# Substitutions in an antibody Fv against a Lachnospiraceae SH3b domain-containing protein

The target, an SH3b domain-containing protein from Lachnospiraceae: MIYSNATFTPYLVRVSIEDLNIRKGPGTDYDKTGKYTGKGAFTIVEEAEGKGASLWGLLKSYQKKRNGWISLDYAERV

The starting Fv, with its heavy and light chains each numbered sequentially: VH: QVQLVQSGAEVKKPGASVKVSCKAFGYTFTDHQMHWVRQAPGQGLEWVGWINPDTGKTNYAQKFQGRVTMTRDTSISTAYMELSRLRSDDTAVYYCARADEEGKFLGIWGQGTMVTVSS VL: DIQMTQSPSSVSASVGDRVTIACRASESVRKLLNWYQQRPGKAPQLLIYAASRLQSGVPSRFSGSGSGTDFTLTINSLQPEDFATYYCQQIRSDRRTFGGGTKLEIK

This is the structural model for those sequences.
């Protein structure tokens, strides 16, 4: 059995729009980073409730250029 | 007050081009996608495309690919839609419409610009 | 592009009736579907977003339901001001497409 020390199991989502905002926190009341995910697959490492979406997900990227919170309304778990 | 004000009606001949403007008031222009939607007389709504005014990135309906160009001038908070090689079935009211900050819905619409294409 | 099919194309009903308008997508759009109302001579106005959420100021007699490919707009207790054309729109993809519209005429 492989142990995980995380309280949250990361998962992959697919984003189907080009202009999905990456925000500094989980909600439309948090500033935008000025970057967009673009279409593609992304790893969610945390979830939170917040204004403007059913659920917000925290992205971590290998290059750390797209870290931040996205609306999971535009993401489908793969 | 948030509003979108479009340029006036145009009459064009087949083969010409038209450029419609949409000036935004009362909000941060670069925070919201701008969409263009047309409606031929007595017909339904037809999505033409969007522009992200922050990046200038566009996406067009396949039907208009190669004939439509959407641009913006952020210094005057104005979006533009240019349609080339006009034909009579391009006669329509052209609306600009602002998406919400997350691109979920079109909550603010311009008054529409009638473009008439006739020989 | 995702095609959106509305039915019926028109409907005639009396004040006080319950009217249901359908919208079908060619592929799943989950709950990423909006409804717009367009009164004659006016620009469209947002009515419902995320399949079932009423925009602020929209009367409670309007409701939306559905997920995936099949959606409905319901108007309970039809009023004279509800004479309009209704459009669905999918927003699952960048190429956001509208349904063909349903014209609601009051008898």
């Amino acid at each position: 059995m492989i142990y995980s020390n995380a309280t949250f199991t990361p998962y992959l989502v697919r984003v189907s729009i080009e202009d999905l905002n990456i925000r500094k926190g989980p909600g439309t009341d948090y500033d935008k980073t000025g970057k967009y995910t673009g279409k593609g697959a992304f790893t969610i490492v945390e979830e939170a409730e917040g204004k403007g979406a059913s659920l917000w997900g925290l992205l971590k990227s290998y290059q750390k250029k797209r870290n931040g919170w996205i609306s999971l309304d535009y993401a489908e778990r793969v | 007050q948030v509003q979108l004000v479009q340029s006036g009606a145009e009459v064009k001949k087949p083969g010409a081009s038209v450029k419609v403007s949409c000036k935004a008031f009362g909000y941060t222009f670069t925070d919201h996608q701008m969409h263009w939607v047309r409606q031929a007389p007595g017909q339904g709504l037809e999505w033409v495309g969007w522009i992200n005014p922050d990046t200038g990135k566009t996406n067009y309906a396949q039907k208009f690919q190669g004939r439509v160009t959407m641009t913006r001038d952020t210094s005057i908070s104005t979006a533009y839609m240019e349609l080339s090689r006009l034909r009579s079935d391009d006669t329509a009211v052209y609306y600009c419409a602002r998406a919400d900050e997350e691109g979920k819905f079109l909550g603010i619409w311009g008054q529409g610009t009638m473009v008439t294409v006739s020989s | 592009d995702i095609q959106m099919t509305q039915s019926p194309s028109s409907v005639s009903a009396s004040v006080g009736d319950r009217v249901t308008i359908a919208c079908r997508a060619s592929e799943s759009v989950r709950k990423l579907l909006n409804w717009y109302q367009q009164r004659p001579g006016k620009a469209p106005q947002l009515l419902i977003y995320a399949a079932s959420r009423l925009q602020s100021g929209v009367p409670s007699r309007f409701s939306g339901s559905g997920s995936g490919t099949d959606f409905t707009l319901t108007i309970n207790s039809l009023q004279p001001e509800d004479f309009a054309t209704y459009y669905c729109q999918q927003i699952r993809s960048d190429r956001r497409t509208f349904g063909g519209g349903t014209k609601l005429e009051i008898k």

Every structure and every change in binding described here comes from prediction, not from measurement.

## Trial 1: heavy Glu101Pro

Heavy Glu101, in CDR-H3, forms a salt bridge with target Arg23 and uses its backbone to hydrogen-bond to target Asn21. Replacing it with proline is computed to be unfavorable relative to the starting design. The variant has no reliable modelled pose, but proline lacks both a negative charge and a backbone NH, so it plausibly weakens these interactions.

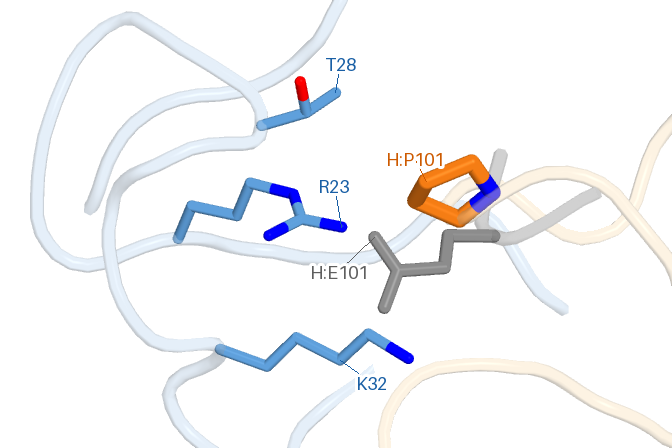
Heavy Glu101Pro, with the old side chain in gray, the new one in orange, and target Arg23, Thr28 and Lys32 in blue. The close-ups each come from a single predicted structure, whose polar contacts are dashed; a bond that most other predictions lack is treated as absent in the text.

## Trial 2: heavy Asn52Val

In CDR-H2, heavy Asn52 rests against target Asp19 and hydrogen-bonds to it and to target Tyr36. Valine here is computed to be unfavorable. Its placement is uncertain, though a likely cost is that its hydrocarbon side chain cannot replace the amide's hydrogen bonds.

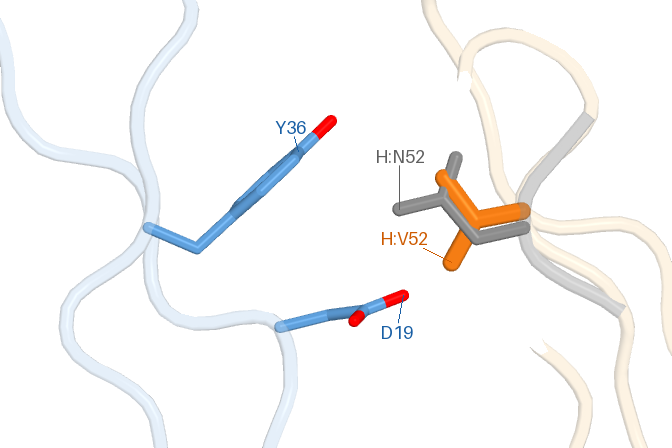
Heavy Asn52Val, overlaid on the earlier design's pose, with target Asp19 and Tyr36.

## Trial 3: heavy Asn52Thr

Threonine puts a hydroxyl in place of the heavy Asn52 amide that links target Asp19 and Tyr36. The substitution is computed to be unfavorable, and no dependable structure emerges. Polarity alone seems insufficient: a short, branched side chain may not reach the same partners.

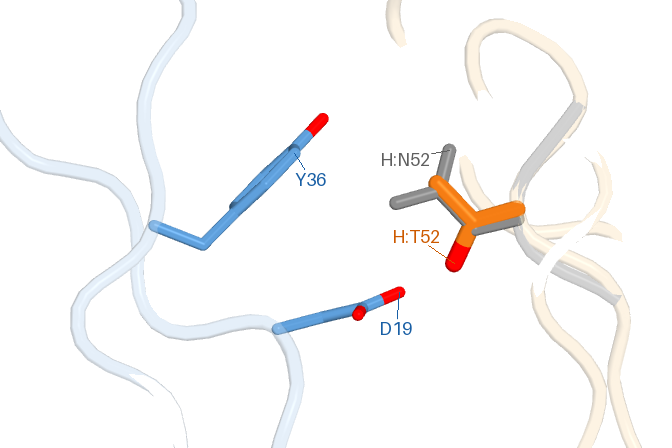
Heavy Asn52Thr, superposed on the earlier design's pose, beside target Asp19 and Tyr36.

## Trial 4: heavy Asp54Tyr

Heavy Asp54, also in CDR-H2, hydrogen-bonds to target Tyr36. The change to tyrosine is computed to be unfavorable. The new contacts cannot be assigned with confidence, but a compact carboxylate is a good acceptor for a tyrosine hydroxyl, and a bulky ring probably cannot reproduce that geometry.

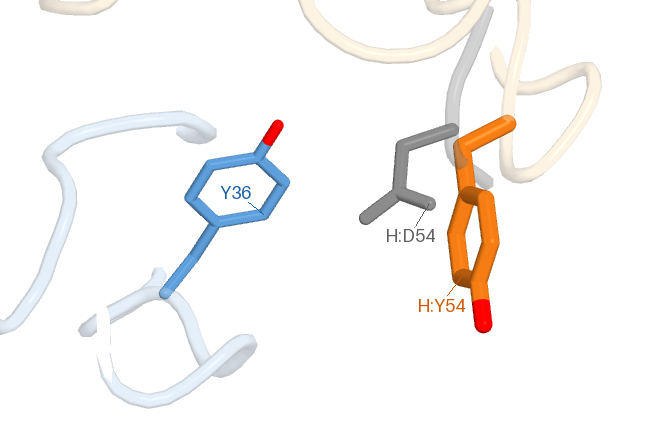
Heavy Asp54Tyr next to target Tyr36.

## Trial 5: light Leu32Ile

Light Leu32, in CDR-L1, only grazes target Asp73 and Tyr74. Its isomer isoleucine is computed to be unfavorable, leaving the starting design as the running best. With such faint original contacts and no trustworthy pose for the variant, the interface does not explain the result.

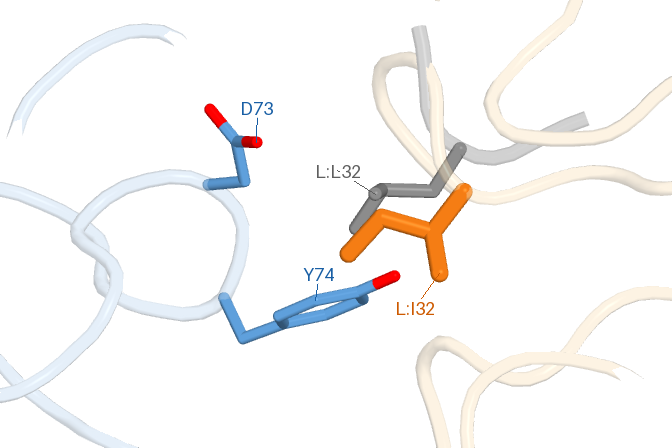
Light Leu32Ile near target Asp73 and Tyr74.

## Trial 6: heavy Asn52His

Histidine, like the heavy Asn52 it replaces beside target Asp19 and Tyr36, can both donate and accept hydrogen bonds. The exchange is computed to be unfavorable. The modelled complex is too uncertain to interpret, although the larger ring may present its polar atoms at unsuitable distances or angles.

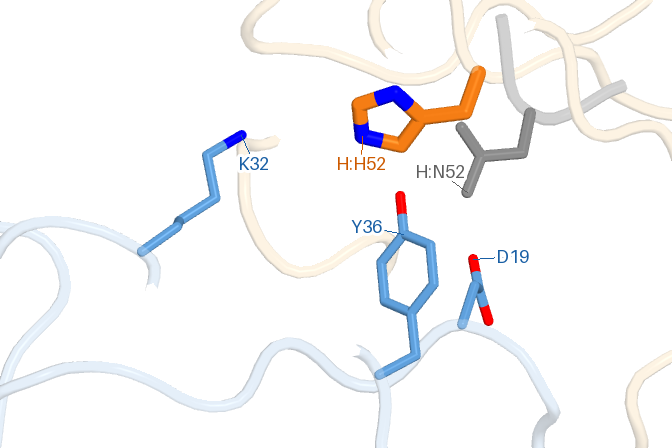
Heavy Asn52His with target Asp19, Lys32 and Tyr36.

## Trial 7: heavy Lys57Arg

Heavy Lys57, in CDR-H2, lies against target Glu18, and arginine preserves its positive charge. This substitution is computed to be strongly favorable, and the variant becomes the running best.

Heavy Arg57 still lies against target Glu18 and adds a salt bridge with target Asp19. Its longer reach and broad guanidinium group probably let it engage the neighboring acidic residues together. Elsewhere, heavy Glu101 gains a salt bridge with target Lys32, while heavy Lys104 loses its bridge to target Asp73.

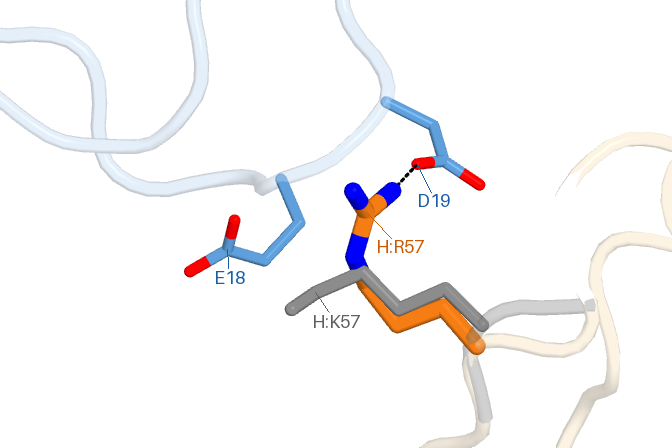
Heavy Lys57Arg alongside target Glu18 and Asp19.

## Trial 8: heavy Asn52Arg

With heavy Arg57 carried forward, arginine replaces heavy Asn52, the hydrogen-bond partner of target Asp19 and Tyr36. The result is computed to be strongly unfavorable.

Heavy Arg52 presses against target Asp19 and Tyr36 and hydrogen-bonds to target Asn21, Tyr36 and the Asp19 backbone. However, it also brings positive charge close to target Lys32, which loses its salt bridges with heavy Asp31 and Glu101, and heavy Arg57 loses its packing against target Glu18. Repulsion and crowding seem to outweigh the gains, which include a restored bridge between heavy Lys104 and target Asp73. A side chain can make good contacts at its neighbors' expense.

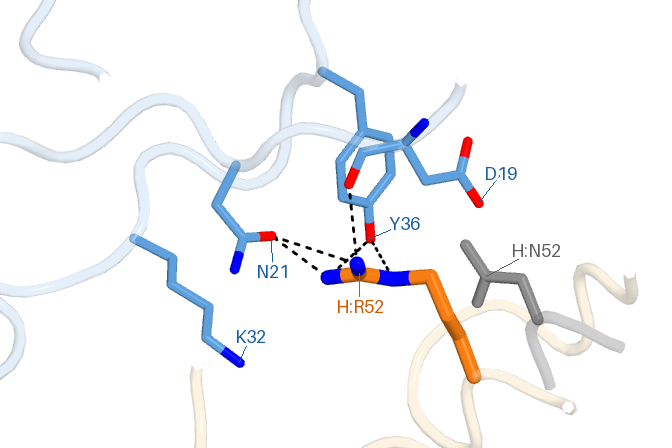
Heavy Asn52Arg among target Asp19, Asn21, Lys32 and Tyr36.

## Trial 9: heavy Thr55Ile

In the running best, heavy Thr55 of CDR-H2 just brushes target Tyr36. Isoleucine is computed to be roughly neutral and is not kept. It makes fuller contact with that ring, but target Asp19 loses its hydrogen bond to heavy Gln33 and its packing with heavy Trp50 and Asn52, while gaining packing with heavy Arg57. The gains and losses may simply cancel.

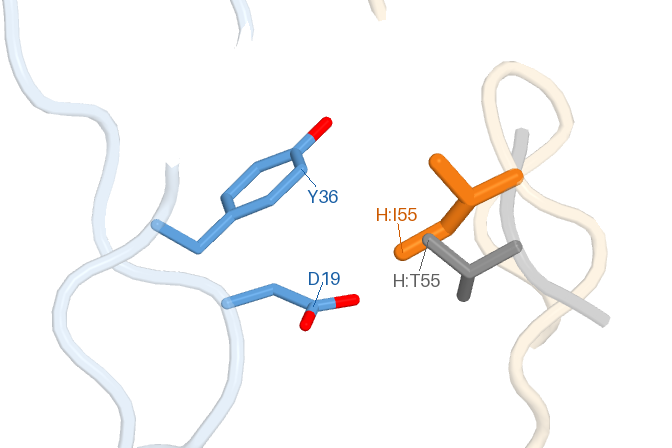
Heavy Thr55Ile with target Asp19 and Tyr36.

## Trial 10: heavy Arg57Tyr

Tyrosine takes the place of heavy Arg57, which contacts target Glu18 and pairs with target Asp19. This is computed to be strongly unfavorable. No reliable pose is available, but the likely reason is that a neutral ring cannot supply a salt bridge to this acidic loop.

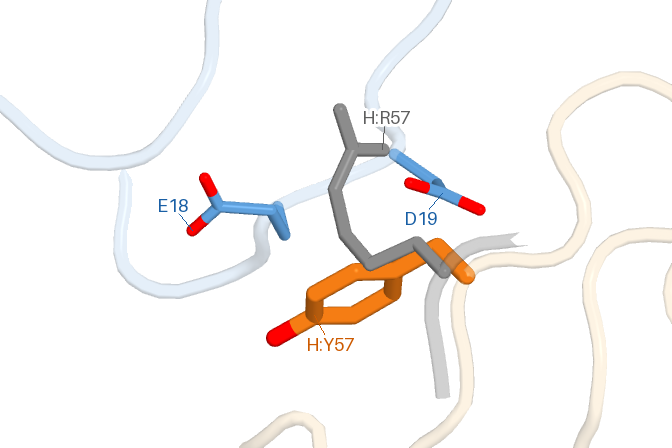
Heavy Arg57Tyr beside target Glu18 and Asp19.

## Trial 11: light Ser93Thr

Light Ser93, in CDR-L3, makes only glancing contact with target Ser16 and Ile17. Adding a methyl group to give threonine is computed to be favorable, so light Thr93 joins heavy Arg57 in the running best. The contacts remain just as faint and do not account for the gain. A branched side chain might steady the loop, but that is conjecture.

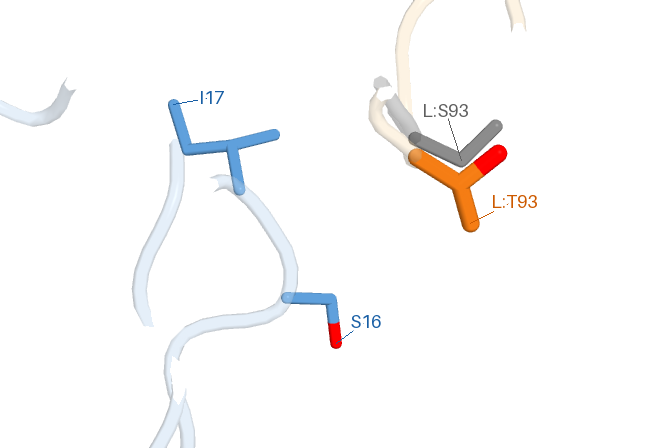
Light Ser93Thr near target Ser16 and Ile17.

## Trial 12: heavy Arg57Lys

With light Thr93 in place, heavy Arg57, which lies along target Glu18 and bridges to target Asp19, returns to lysine. The reversal is computed to be unfavorable, and arginine stays.

Heavy Lys57 still rests on target Glu18 but forms its salt bridge there instead of with Asp19, and light Arg30 gains a bridge to target Glu76. The comparison suggests that positive charge is only part of what this position needs, and that reaching target Asp19 also matters.

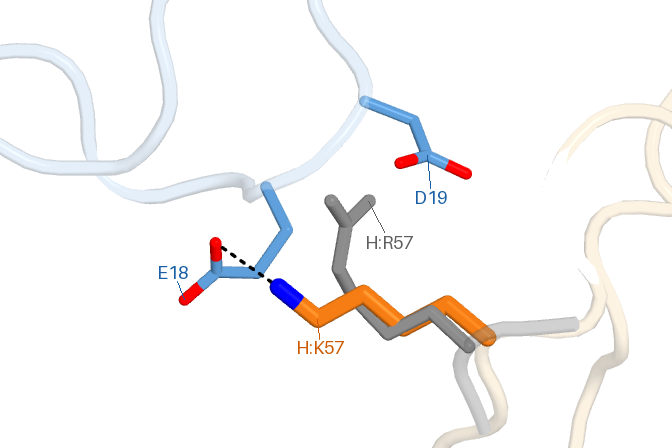
Heavy Arg57Lys with target Glu18 and Asp19.

## Trial 13: light Asp94Trp

Light Asp94, in CDR-L3, sits against target Ile17 and Glu18, hydrogen-bonds to the Glu18 backbone and forms a salt bridge with target Lys39. It also lies near the like charge of target Glu18. Tryptophan in its place is computed to be strongly unfavorable. The variant cannot be placed with confidence, but losing the carboxylate's interactions is a plausible cause, perhaps compounded by bulk.

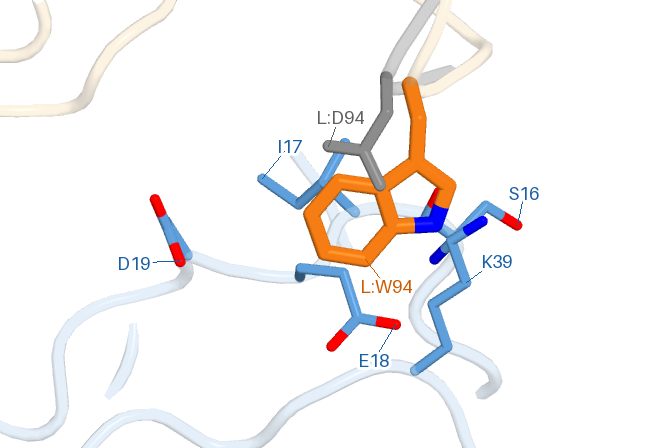
Light Asp94Trp, overlaid on the earlier design's pose, with target Ser16, Ile17, Glu18, Asp19 and Lys39.

## Trial 14: light Arg92Asn

Light Arg92, in CDR-L3, forms a salt bridge with target Glu76. Swapping it for the shorter, neutral asparagine is computed to be unfavorable. The bridge disappears, and the backbone of light Asn92 hydrogen-bonds to target Ser16, which apparently does not make up for the lost charge pair.

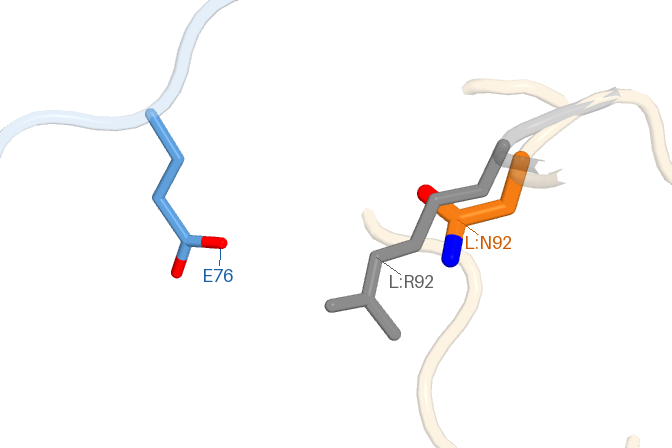
Light Arg92Asn and target Glu76.

## Trial 15: light Asp94Thr

Threonine is similar in size to light Asp94 but lacks the charge that lies near target Glu18 and pairs with target Lys39. The substitution is computed to be strongly unfavorable, and the pose is uncertain. Since a small polar residue and a large aromatic one both fare poorly, the missing carboxylate is a likelier explanation than size. Its interactions seem worth more than any repulsion from target Glu18 costs.

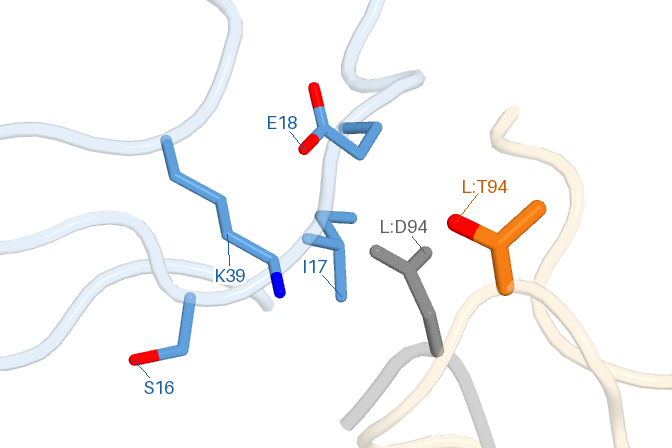
Light Asp94Thr among target Ser16, Ile17, Glu18 and Lys39.

## Trial 16: heavy Gly103Tyr

Heavy Gly103, in CDR-H3, has no side chain and hydrogen-bonds through its backbone to target Tyr74. Introducing tyrosine is computed to be favorable, and this variant becomes the running best.

Heavy Tyr103 keeps the backbone hydrogen bond and settles against target Gly52 and Ala53, small residues that probably leave an accessible surface for a ring. Its neighbors also adjust. Heavy Glu102 gains packing against target Asn21 and Trp56, heavy Lys104 trades a hydrogen bond to the backbone of target Gly52 for one to that of target Asp19, and both lose their backbone hydrogen bonds to target Tyr74. The benefit may come from the ring, the rearrangement or both.

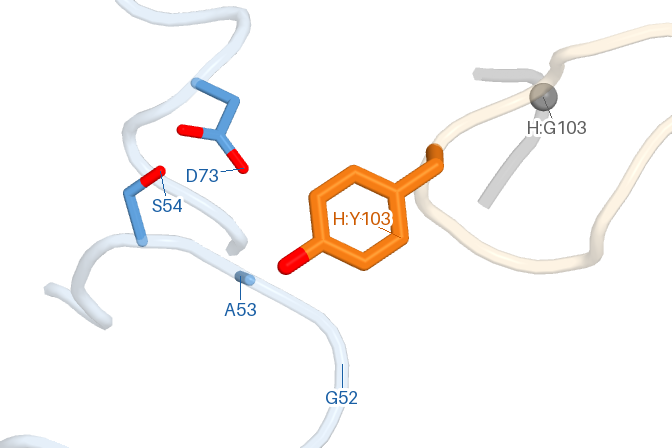
Heavy Gly103Tyr, with the old binder laid onto the new pose, near target Gly52, Ala53, Ser54 and Asp73.

## The overall best design

The overall best combines heavy Lys57Arg, light Ser93Thr and heavy Gly103Tyr. Together they are computed to be strongly favorable relative to the start, and the interface is modelled with confidence.

Its sequence: VH: QVQLVQSGAEVKKPGASVKVSCKAFGYTFTDHQMHWVRQAPGQGLEWVGWINPDTGRTNYAQKFQGRVTMTRDTSISTAYMELSRLRSDDTAVYYCARADEEYKFLGIWGQGTMVTVSS VL: DIQMTQSPSSVSASVGDRVTIACRASESVRKLLNWYQQRPGKAPQLLIYAASRLQSGVPSRFSGSGSGTDFTLTINSLQPEDFATYYCQQIRTDRRTFGGGTKLEIK

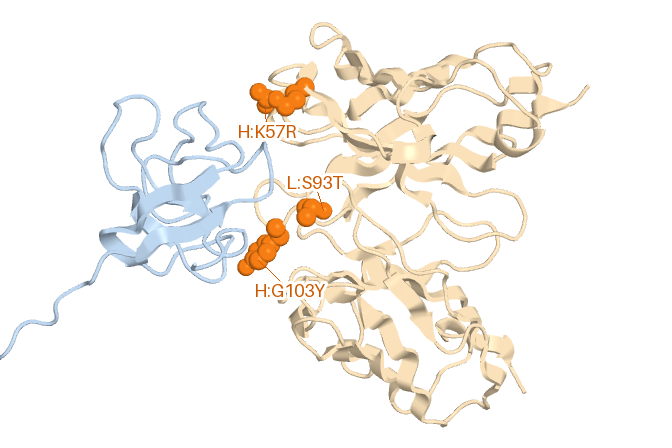
The whole final complex, with the target in pale blue, the binder in pale orange and the side chains that differ from the start as orange spheres.

## What this target wants from a binder

The predictions favor a binder that matches the charges on the target's loops. Heavy position 57 does best with arginine, facing target Glu18 and Asp19, where lysine is poorer and tyrosine much poorer. Light position 94 favors aspartate for target Lys39 and the Glu18 backbone, light 92 favors arginine for target Glu76, and heavy 101 favors glutamate over proline beside target Arg23 and Lys32. Heavy Asp31 and Glu102 add to this modelled network, though neither is varied.

Around target Asp19 and Tyr36, the predictions favor compact hydrogen-bonding side chains: asparagine at heavy 52 and aspartate at heavy 54. There is room for a tyrosine ring at heavy 103, against target Gly52 and Ala53. Threonine at light 93 and leucine at light 32 are also preferred, for reasons the contacts leave unclear.

The changes predicted to weaken binding, and so best avoided, include removing these charges, replacing the compact polar residues with rings or branched side chains, and placing a positive charge at heavy 52, next to target Lys32.